User: How can a nanobody grip a site made mostly of loops, where acidic side chains that favor water lie among small nonpolar patches? The target is the enamine deaminase RidA from Alphaproteobacteria.

Target: MGGNMPTRFFDPKNVSTRSIPYSHGVQVEASSTLLFMSGQVGRGLPHGEILPDFEGQMRQTYANIESVLKDANMTLTNLVKITTYLTDRSNLEAMREIRKEILGDHKPAHTLVIVAGLAFEEYLIEVDCVAAI

Starting nanobody: QVQLQESGGGLVQPGGSLRLSCAASGFTEGISLMGWVRQAPGEGREWVSAIFTRSGSIYYADSVKGRFTIARDNVKNTLYLLMDSLKSDDTAVYYCARRARVDRPTSTSKMYWGQGTQVTVSS

Co-folded model of the target and the binder:
């Protein structure tokens, strides 16, 4: 069972495919196990602490995502869809740089939006994920 | 003209205390964060403590919890960091920081930094 990757990551030839850090489509076979995750924020799990800056929050957000994936016997390479919510446009470049560092060459489908706010004013980022194996 | 000016750094023996101050002027938009960042020789920058101004929530780095206290004086527009039980690992340049809204239509904020004040803990 392990090591099988029936999931198809693709870009249709008639859409923009500049060197982008995501795939336009991700097709998952019916036999896959799907994981739907609650949105994760940059609040540390043991004590609920939140770092003041964007980089700190984003790294903690992905650490939380990895923790959820690990409990499902998955890794970041099993992510098939990511939705990123930012509260401040000034963080776009940092988000892209840190995402490339964390995901490397893995290119799940991705939606990015700037929102008026998240559940608490301290939150600078929230990430919603779907994973599959 | 936005300005942040730190003071109160210096040389202190291990176990000693210092109080850092950060005077602010020129801010005209809402402030969402006030805090302290430090940078030790050869290290990256580390958030030490911060106040989220609307909720009042306070962040402390694990390395300073129980030893450092952040406080503000809204009348004097000054942020403080009270540092007790200082250790050699606390040696760093300490920077005051604020996050303020600079463009309301685009939901854009900016971090403002002071020039830093040196804290040296040495026997």
């Amino acid at each position: 069972m392990g090591g099988n990757m029936p999931t198809r990551f693709f870009d249709p030839k008639n859409v923009s495919t500049r060197s982008i850090p995501y795939s336009h489509g991700v097709q998952v076979e019916a036999s896959s196990t799907l994981l739907f995750m609650s949105g994760q924020v940059g609040r540390g799990l043991p004590h609920g602490e939140i770092l003041p800056d964007f980089e700190g929050q984003m790294r903690q957000t992905y650490a939380n995502i990895e923790s959820v994936l690990k409990d499902a016997n998955m890794t970041l390479t099993n992510l098939v869809k990511i939705t990123t919510y930012l509260t401040d446009r000034s963080n776009l470049e940092a988000m892209r740089e840190i995402r490339k560092e964390i995901l490397g060459d893995h290119k799940p489908a991705h939606t990015l939006v700037i929102v008026a706010g998240l559940a608490f004013e301290e939150y600078l980022i929230e990430v919603d994920c779907v994973a599959a194996i | 003209q936005v300005q942040l000016q730190e003071s109160g750094g210096g040389l202190v023996q291990p176990g000693g205390s210092l109080r850092l101050s950060c005077a602010a002027s020129g801010f005209t938009e809402g402030i969402s964060l006030m805090g302290w960042v430090r940078q030790a020789p050869g290290e990256g920058r580390e958030w030490v403590s911060a106040i989220f101004t609307r909720s009042g929530s306070i962040y402390y780095a694990d390395s300073v919890k129980g030893r450092f206290t952040i406080a503000r004086d809204n009348v004097k527009n000054t942020l403080y960091l009270l540092m007790d039980s200082l250790k050699s690992d606390d040696t760093a340049v300490y920077y005051c920081a604020r996050r303020a809204r600079v463009d309301r239509p685009t939901s854009t904020s900016k971090m403002y930094w002071g020039q830093g004040t040196q804290v040296t803990v040495s026997s």

Reply: In general, a binder must cover nonpolar surface while giving buried polar groups partners to replace water. All structures and binding outcomes here are computed, and none has been checked by experiment. Numbering is sequential along each chain, with no antibody scheme, and the starting nanobody is the current lead.

User: What does S109->R do in the binder's CDR3?

Reply: S109 hydrogen bonds to target D88 through its side chain, and to D88 and S90 through its backbone. Predicted affinity falls. No reliable pose emerges, so losing the serine's bond is only a possible cause.

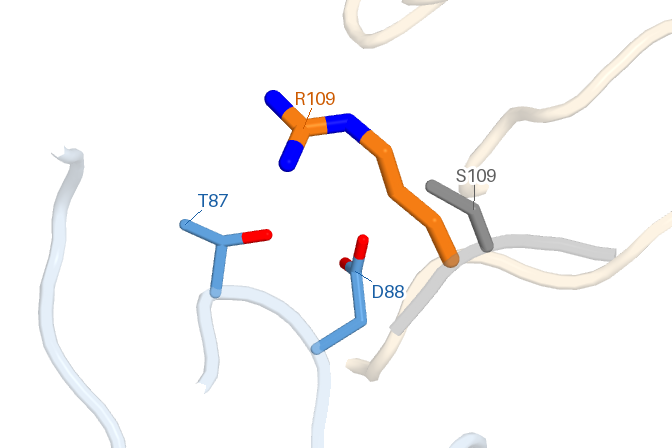
S109->R near target T87 and D88, with the old side chain gray, the new one orange and target residues blue. These views use one predicted model apiece and draw its polar contacts as dashes; a bond that most other predictions lack is treated as absent in the text.

User: And Y59->R in CDR2?

Reply: Y59 rests against target L51 and P52. Predicted affinity falls sharply, and the binding mode becomes uncertain. Flexible, charged arginine probably covers this nonpolar patch less well than a ring.

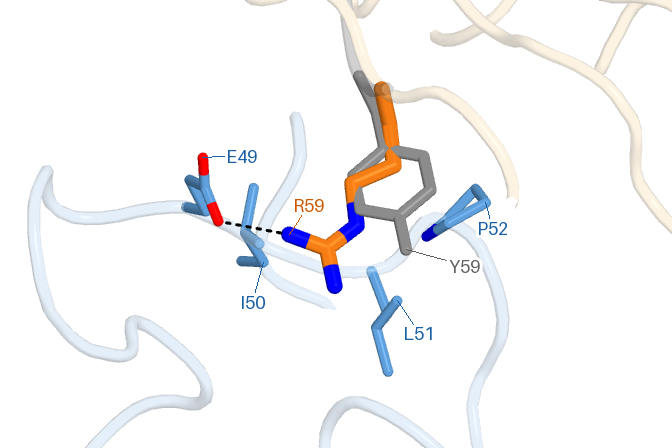
Y59->R beside target E49, I50, L51 and P52.

User: What about E29->S/S107->L/S109->R?

Reply: E29 in CDR1 has no stable contact, S107 in CDR3 grazes target T87, D88 and R89, and S109 bonds to target D88 and S90. This candidate lowers predicted affinity. Without a dependable pose, the loss cannot be divided among the substitutions.

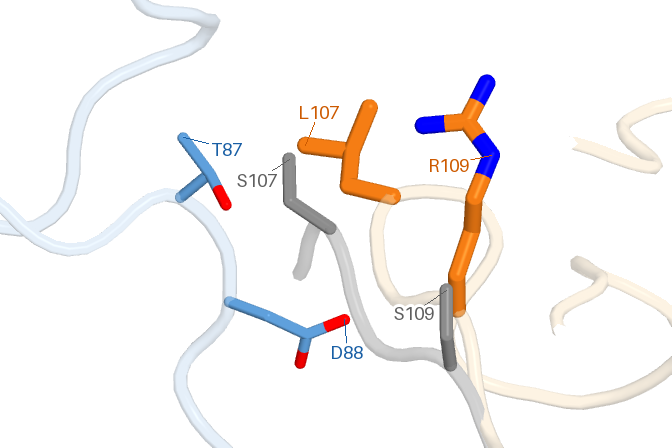
S109->R and S107->L with target T87 and D88.

User: How does S107->G/T108->R/S109->R fare?

Reply: Binder S107 and T108 skim the target stretch from T87 to S90, where S109 makes its hydrogen bonds. Predicted affinity holds about level, and the current lead stays. G107 bonds backbone to backbone with target R89, while R108 only brushes the surface. R109 hydrogen bonds to target T87, D88 and the E121 backbone, and binder R101 gains a salt bridge to E121. These gains may be offset by binder A50 and S57 losing contact with target P52 and E122, respectively.

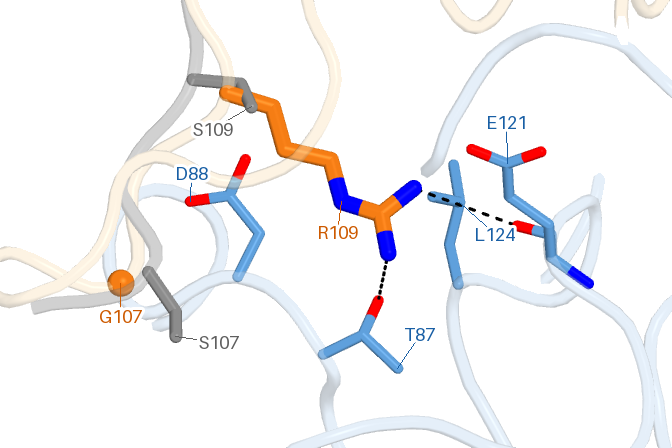
S109->R and S107->G with target T87, D88, E121 and L124.

User: And I58->P/T108->S/S109->R?

Reply: I58 in CDR2 has no lasting contact, T108 lightly meets target D88, R89 and S90, and S109 bonds to D88 and S90. Predicted affinity drops, leaving no trustworthy pose. Proline could distort the backbone, but S109->R alone already brings a loss.

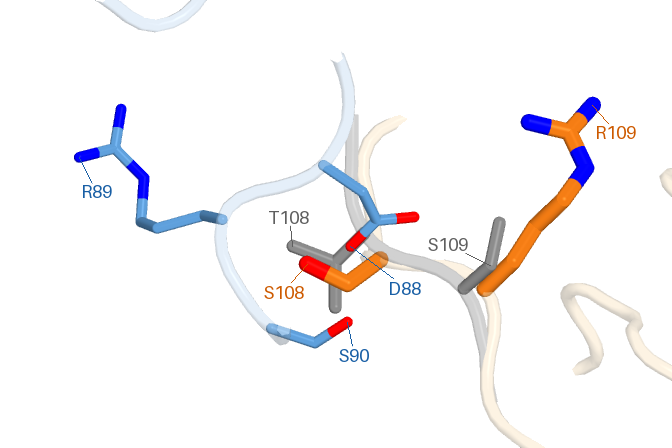
S109->R and T108->S laid onto the earlier design's pose, near target D88, R89 and S90.

User: What happens with F52->H/Y59->W/S109->N?

Reply: F52 in CDR2 lies against target I50, P52 and E122, Y59 covers target L51 and P52, and S109 bonds to target D88 and S90. There is little change in predicted affinity, so none is kept. H52 still meets I50 and E122 and bonds to the I50 backbone. W59 covers target E49, L51 and P52, and N109 preserves the bonds to D88. Each replacement resembles its predecessor, which may explain the tolerance, though opposing effects could cancel.

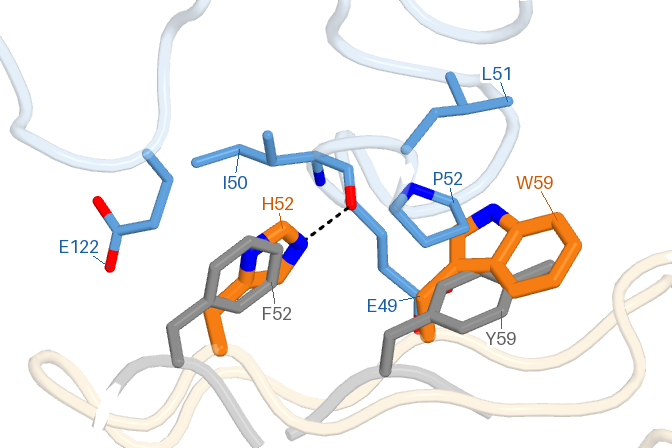
F52->H and Y59->W with target E49, I50, L51, P52 and E122.

User: What about F52->M/S55->H/R99->W?

Reply: F52 contacts target I50, P52 and E122, S55 in CDR2 hydrogen bonds to E122, and R99 in CDR3 bonds to the P52 backbone. The fall in predicted affinity is large. No clear pose remains; disturbing a ring and polar anchors together may be too much, but no single substitution can be blamed.

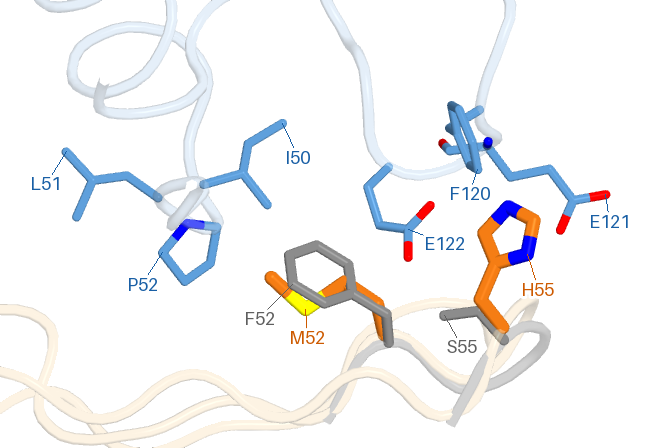
F52->M and S55->H laid onto the earlier design's pose, near target I50 to P52 and F120 to E122.

User: And S55->Y alone?

Reply: The S55 hydroxyl bonds to target E122. Predicted affinity falls, and the placement is uncertain. Tyrosine also has a hydroxyl, but probably holds it too far out to make the same bond.

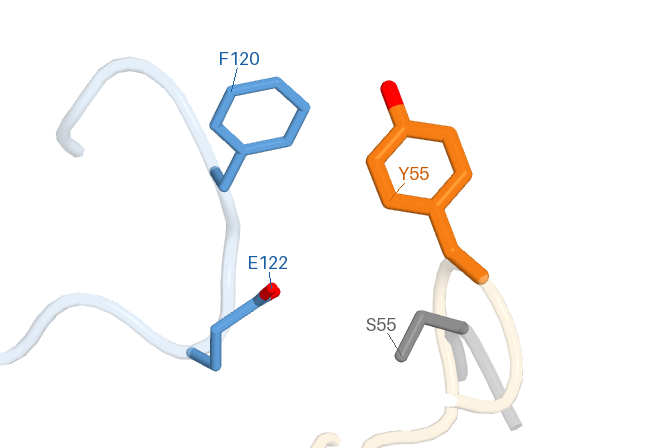
S55->Y near target F120 and E122.

User: What does S107->L do alone?

Reply: S107 makes only glancing contact with target T87, D88 and R89. Predicted affinity rises, and this candidate becomes the current lead. L107 settles against target I114, V115 and A116 and forms a backbone hydrogen bond with R89. Leucine likely buries nonpolar surface that serine cannot reach.

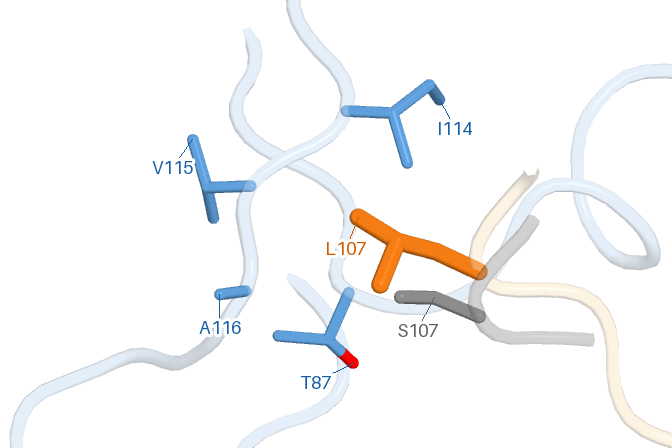
S107->L with target T87, I114, V115 and A116.

User: With L107 in place, what about F52->M?

Reply: In the current lead, F52 leans on target P52 and E122. Predicted affinity declines. M52 touches the same residues, so the contacts alone do not explain it; a rigid, flat ring may fit better than a flexible chain.

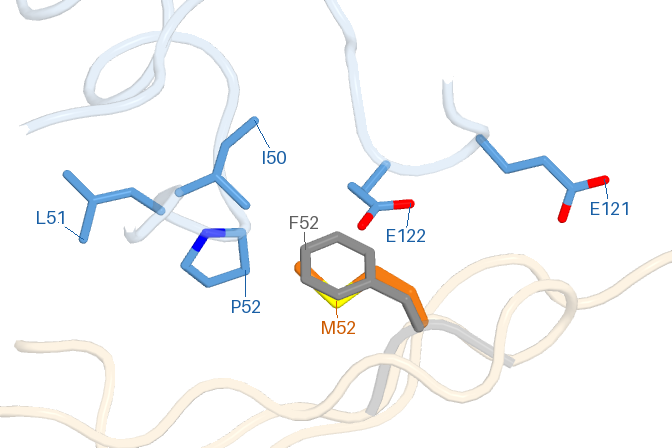
F52->M with target I50, L51, P52, E121 and E122.

User: And F52->V?

Reply: This replaces the same ring on target P52 and E122. Predicted affinity falls steeply, with no convincing pose. Short, branched valine probably cannot span a gap that methionine still reaches across.

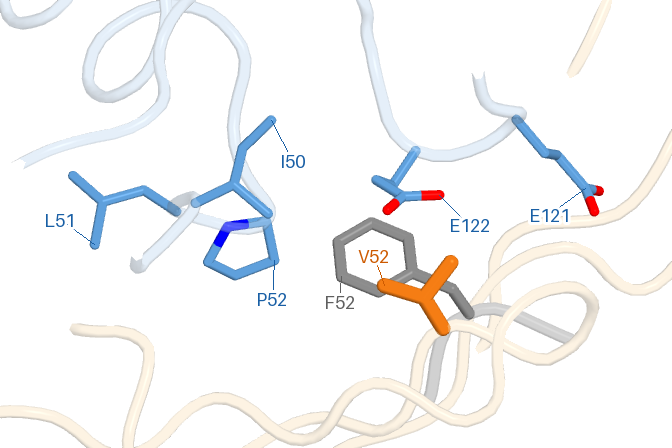
F52->V with target I50, L51, P52, E121 and E122.

User: How does I58->T fare?

Reply: I58 makes no consistent target contact. Predicted affinity is essentially unchanged, and the current lead stays. T58 finds no steady partner either, as might be expected outside the interface.

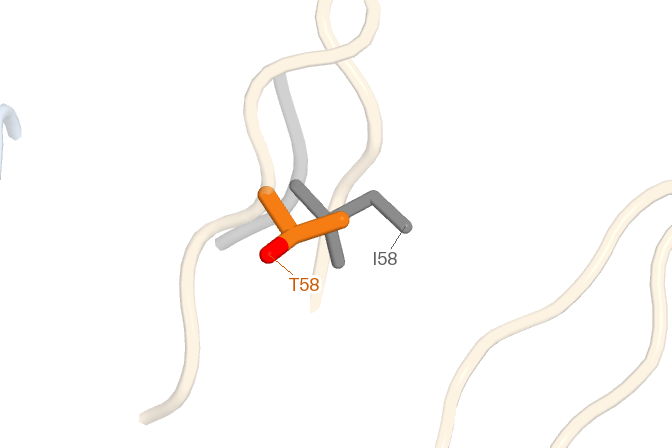
I58->T, with no target residue close enough to draw.

User: What about I58->T/P105->A/S109->R?

Reply: Neither I58 nor CDR3's P105 steadily touches the target, while S109 bonds to target D88. Predicted affinity rises, and all three join L107 in the current lead. T58 just grazes target E49, and A105 has no stable contact. R109 hydrogen bonds to target T87, D88 and the E121 backbone and lies against L124. Binder S32 and R101 also engage E121, although binder A50 and F52 lose contact with target P52.

Arginine suits this acidic region, yet earlier candidates carrying it show no gain, even one with L107. Its value probably depends on loop shape, which removing the proline could alter, but no variant isolates that effect.

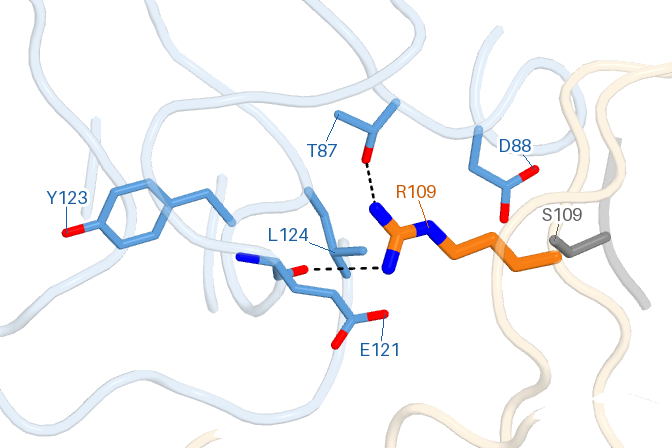
S109->R with target T87, D88, E121, Y123 and L124.

User: What does R99->V do?

Reply: R99 bonds to the backbone of target P52 and rests on L124. A large drop in predicted affinity follows. The pose is unresolved, but valine has neither arginine's reach nor its side-chain hydrogen bond donors, a plausible cause.

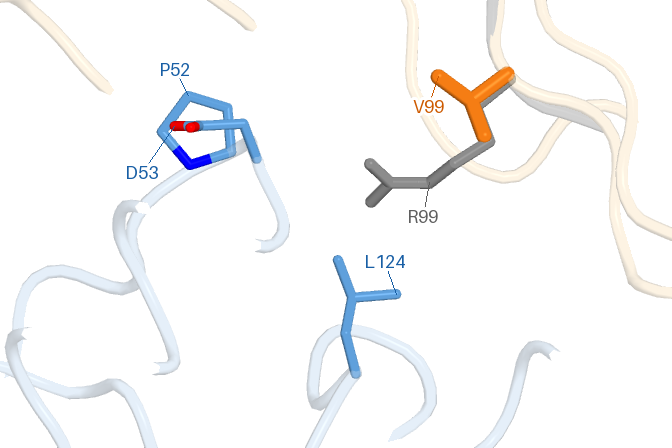
R99->V laid onto the earlier design's pose, near target P52, D53 and L124.

User: And R54->Y in CDR2?

Reply: R54 forms a salt bridge with target E121. Predicted affinity goes up, so Y54 enters the current lead. Its ring lies against E121, while binder V102 gains contact with target T87 and A116, and binder L107 with A116. With other binder arginines near E121, covering that glutamate may be worth more than offering another charge.

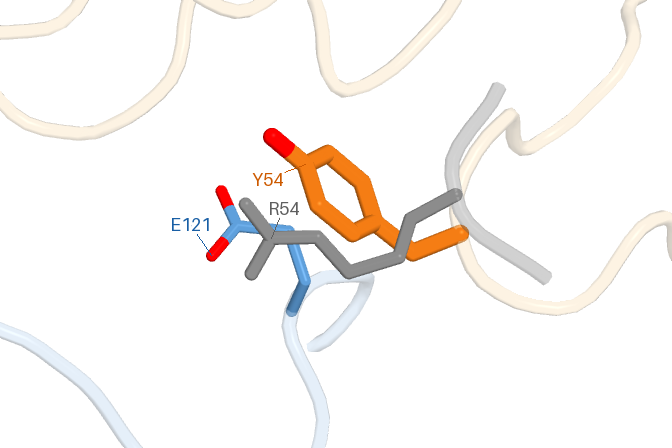
R54->Y beside target E121.

User: What happens with T106->V in CDR3?

Reply: T106 hydrogen bonds through its backbone to target R89. Predicted affinity falls a long way. V106 keeps that bond, but binder V102 loses its packing against target T87, and binder R109 its bond to the T87 backbone. Since valine is about threonine's size, the hydroxyl may help hold the loop in shape.

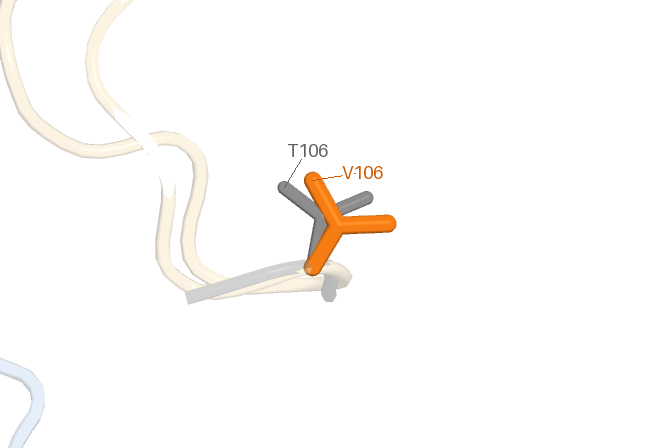
T106->V, with no target residue near enough to draw.

User: How about V102->Y?

Reply: V102 in CDR3 sits against target T87 and A116. The substitution lowers predicted affinity. Y102 keeps those contacts and adds target V115, but binder T106 loses its bond to target R89, and binder L107 trades packing on A116 for R89. The larger ring seems to displace its neighbors.

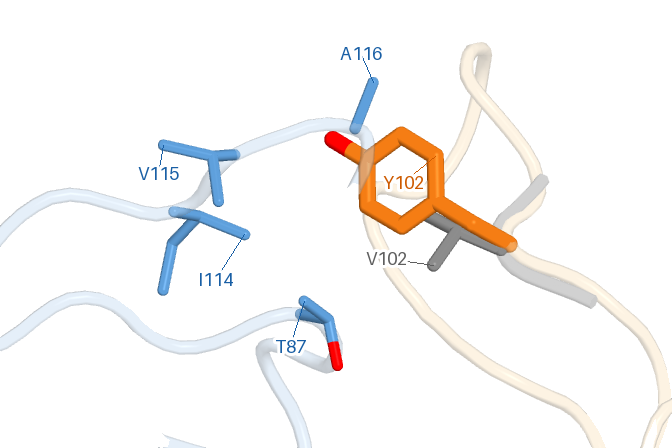
V102->Y with target T87, I114, V115 and A116.

User: And R109->Y?

Reply: R109 now bonds to target T87 and D88, rests on L124, and holds E121 by a salt bridge and a bond to its backbone. Predicted affinity falls heavily. No pose is well defined; a neutral, rigid ring presumably cannot reproduce that network.

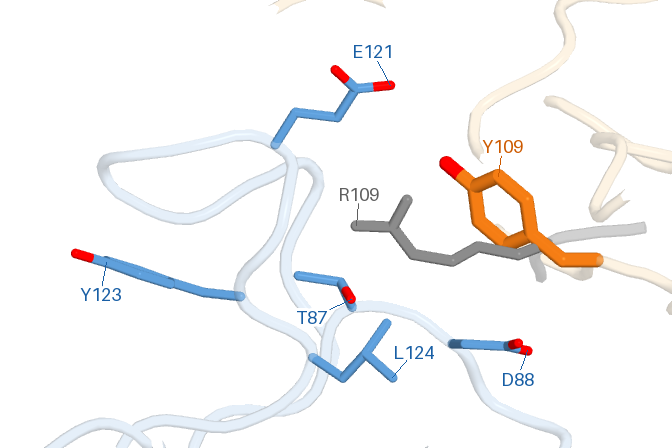
R109->Y with target T87, D88, E121, Y123 and L124.

User: Which candidate ranks highest overall?

Reply: The one carrying R54->Y/I58->T/P105->A/S107->L/S109->R. Its predicted affinity is far above the start's, and its interface is modelled with moderate confidence.

Final nanobody: QVQLQESGGGLVQPGGSLRLSCAASGFTEGISLMGWVRQAPGEGREWVSAIFTYSGSTYYADSVKGRFTIARDNVKNTLYLLMDSLKSDDTAVYYCARRARVDRATLTRKMYWGQGTQVTVSS

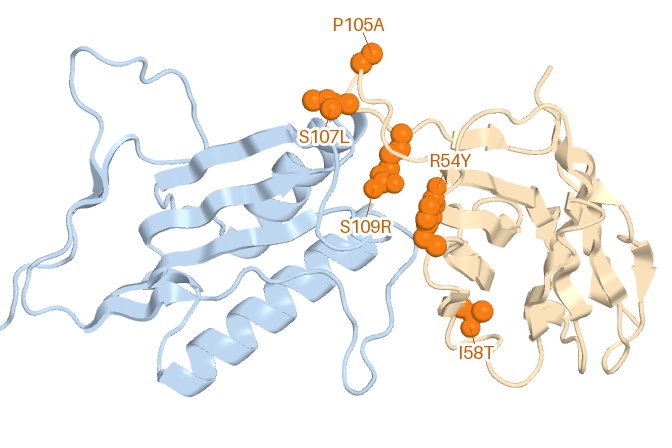
The whole final complex, with the target pale blue, the binder pale orange and side chains that differ from the start as orange spheres.

User: What does this target want from a binder?

Reply: Over the target loop from I50 to P52, the predictions favor aromatic rings at binder positions 52 and 59, with a long hydrogen bond donor, R99, reaching the backbone. Binder L33 and W47 also cover target P52, and binder K65 pairs with target E49, though no candidate tests them.

Around target I114 to A116, they favor nonpolar side chains of fitting size: leucine at binder 107 and compact valine at 102. At target E121 and E122, they favor a ring at binder 54 and a small hydroxyl at 55. Arginine at binder 109 links target T87, D88 and E121, but helps only in some sequence backgrounds.

They disfavor removing the rings at binder 52 or 59, shortening R99, putting tyrosine at 55, 102 or 109, and taking the hydroxyl from T106. Positive charge is not enough on this acidic site: it appears to raise predicted affinity only where the binder can position it among suitable partners.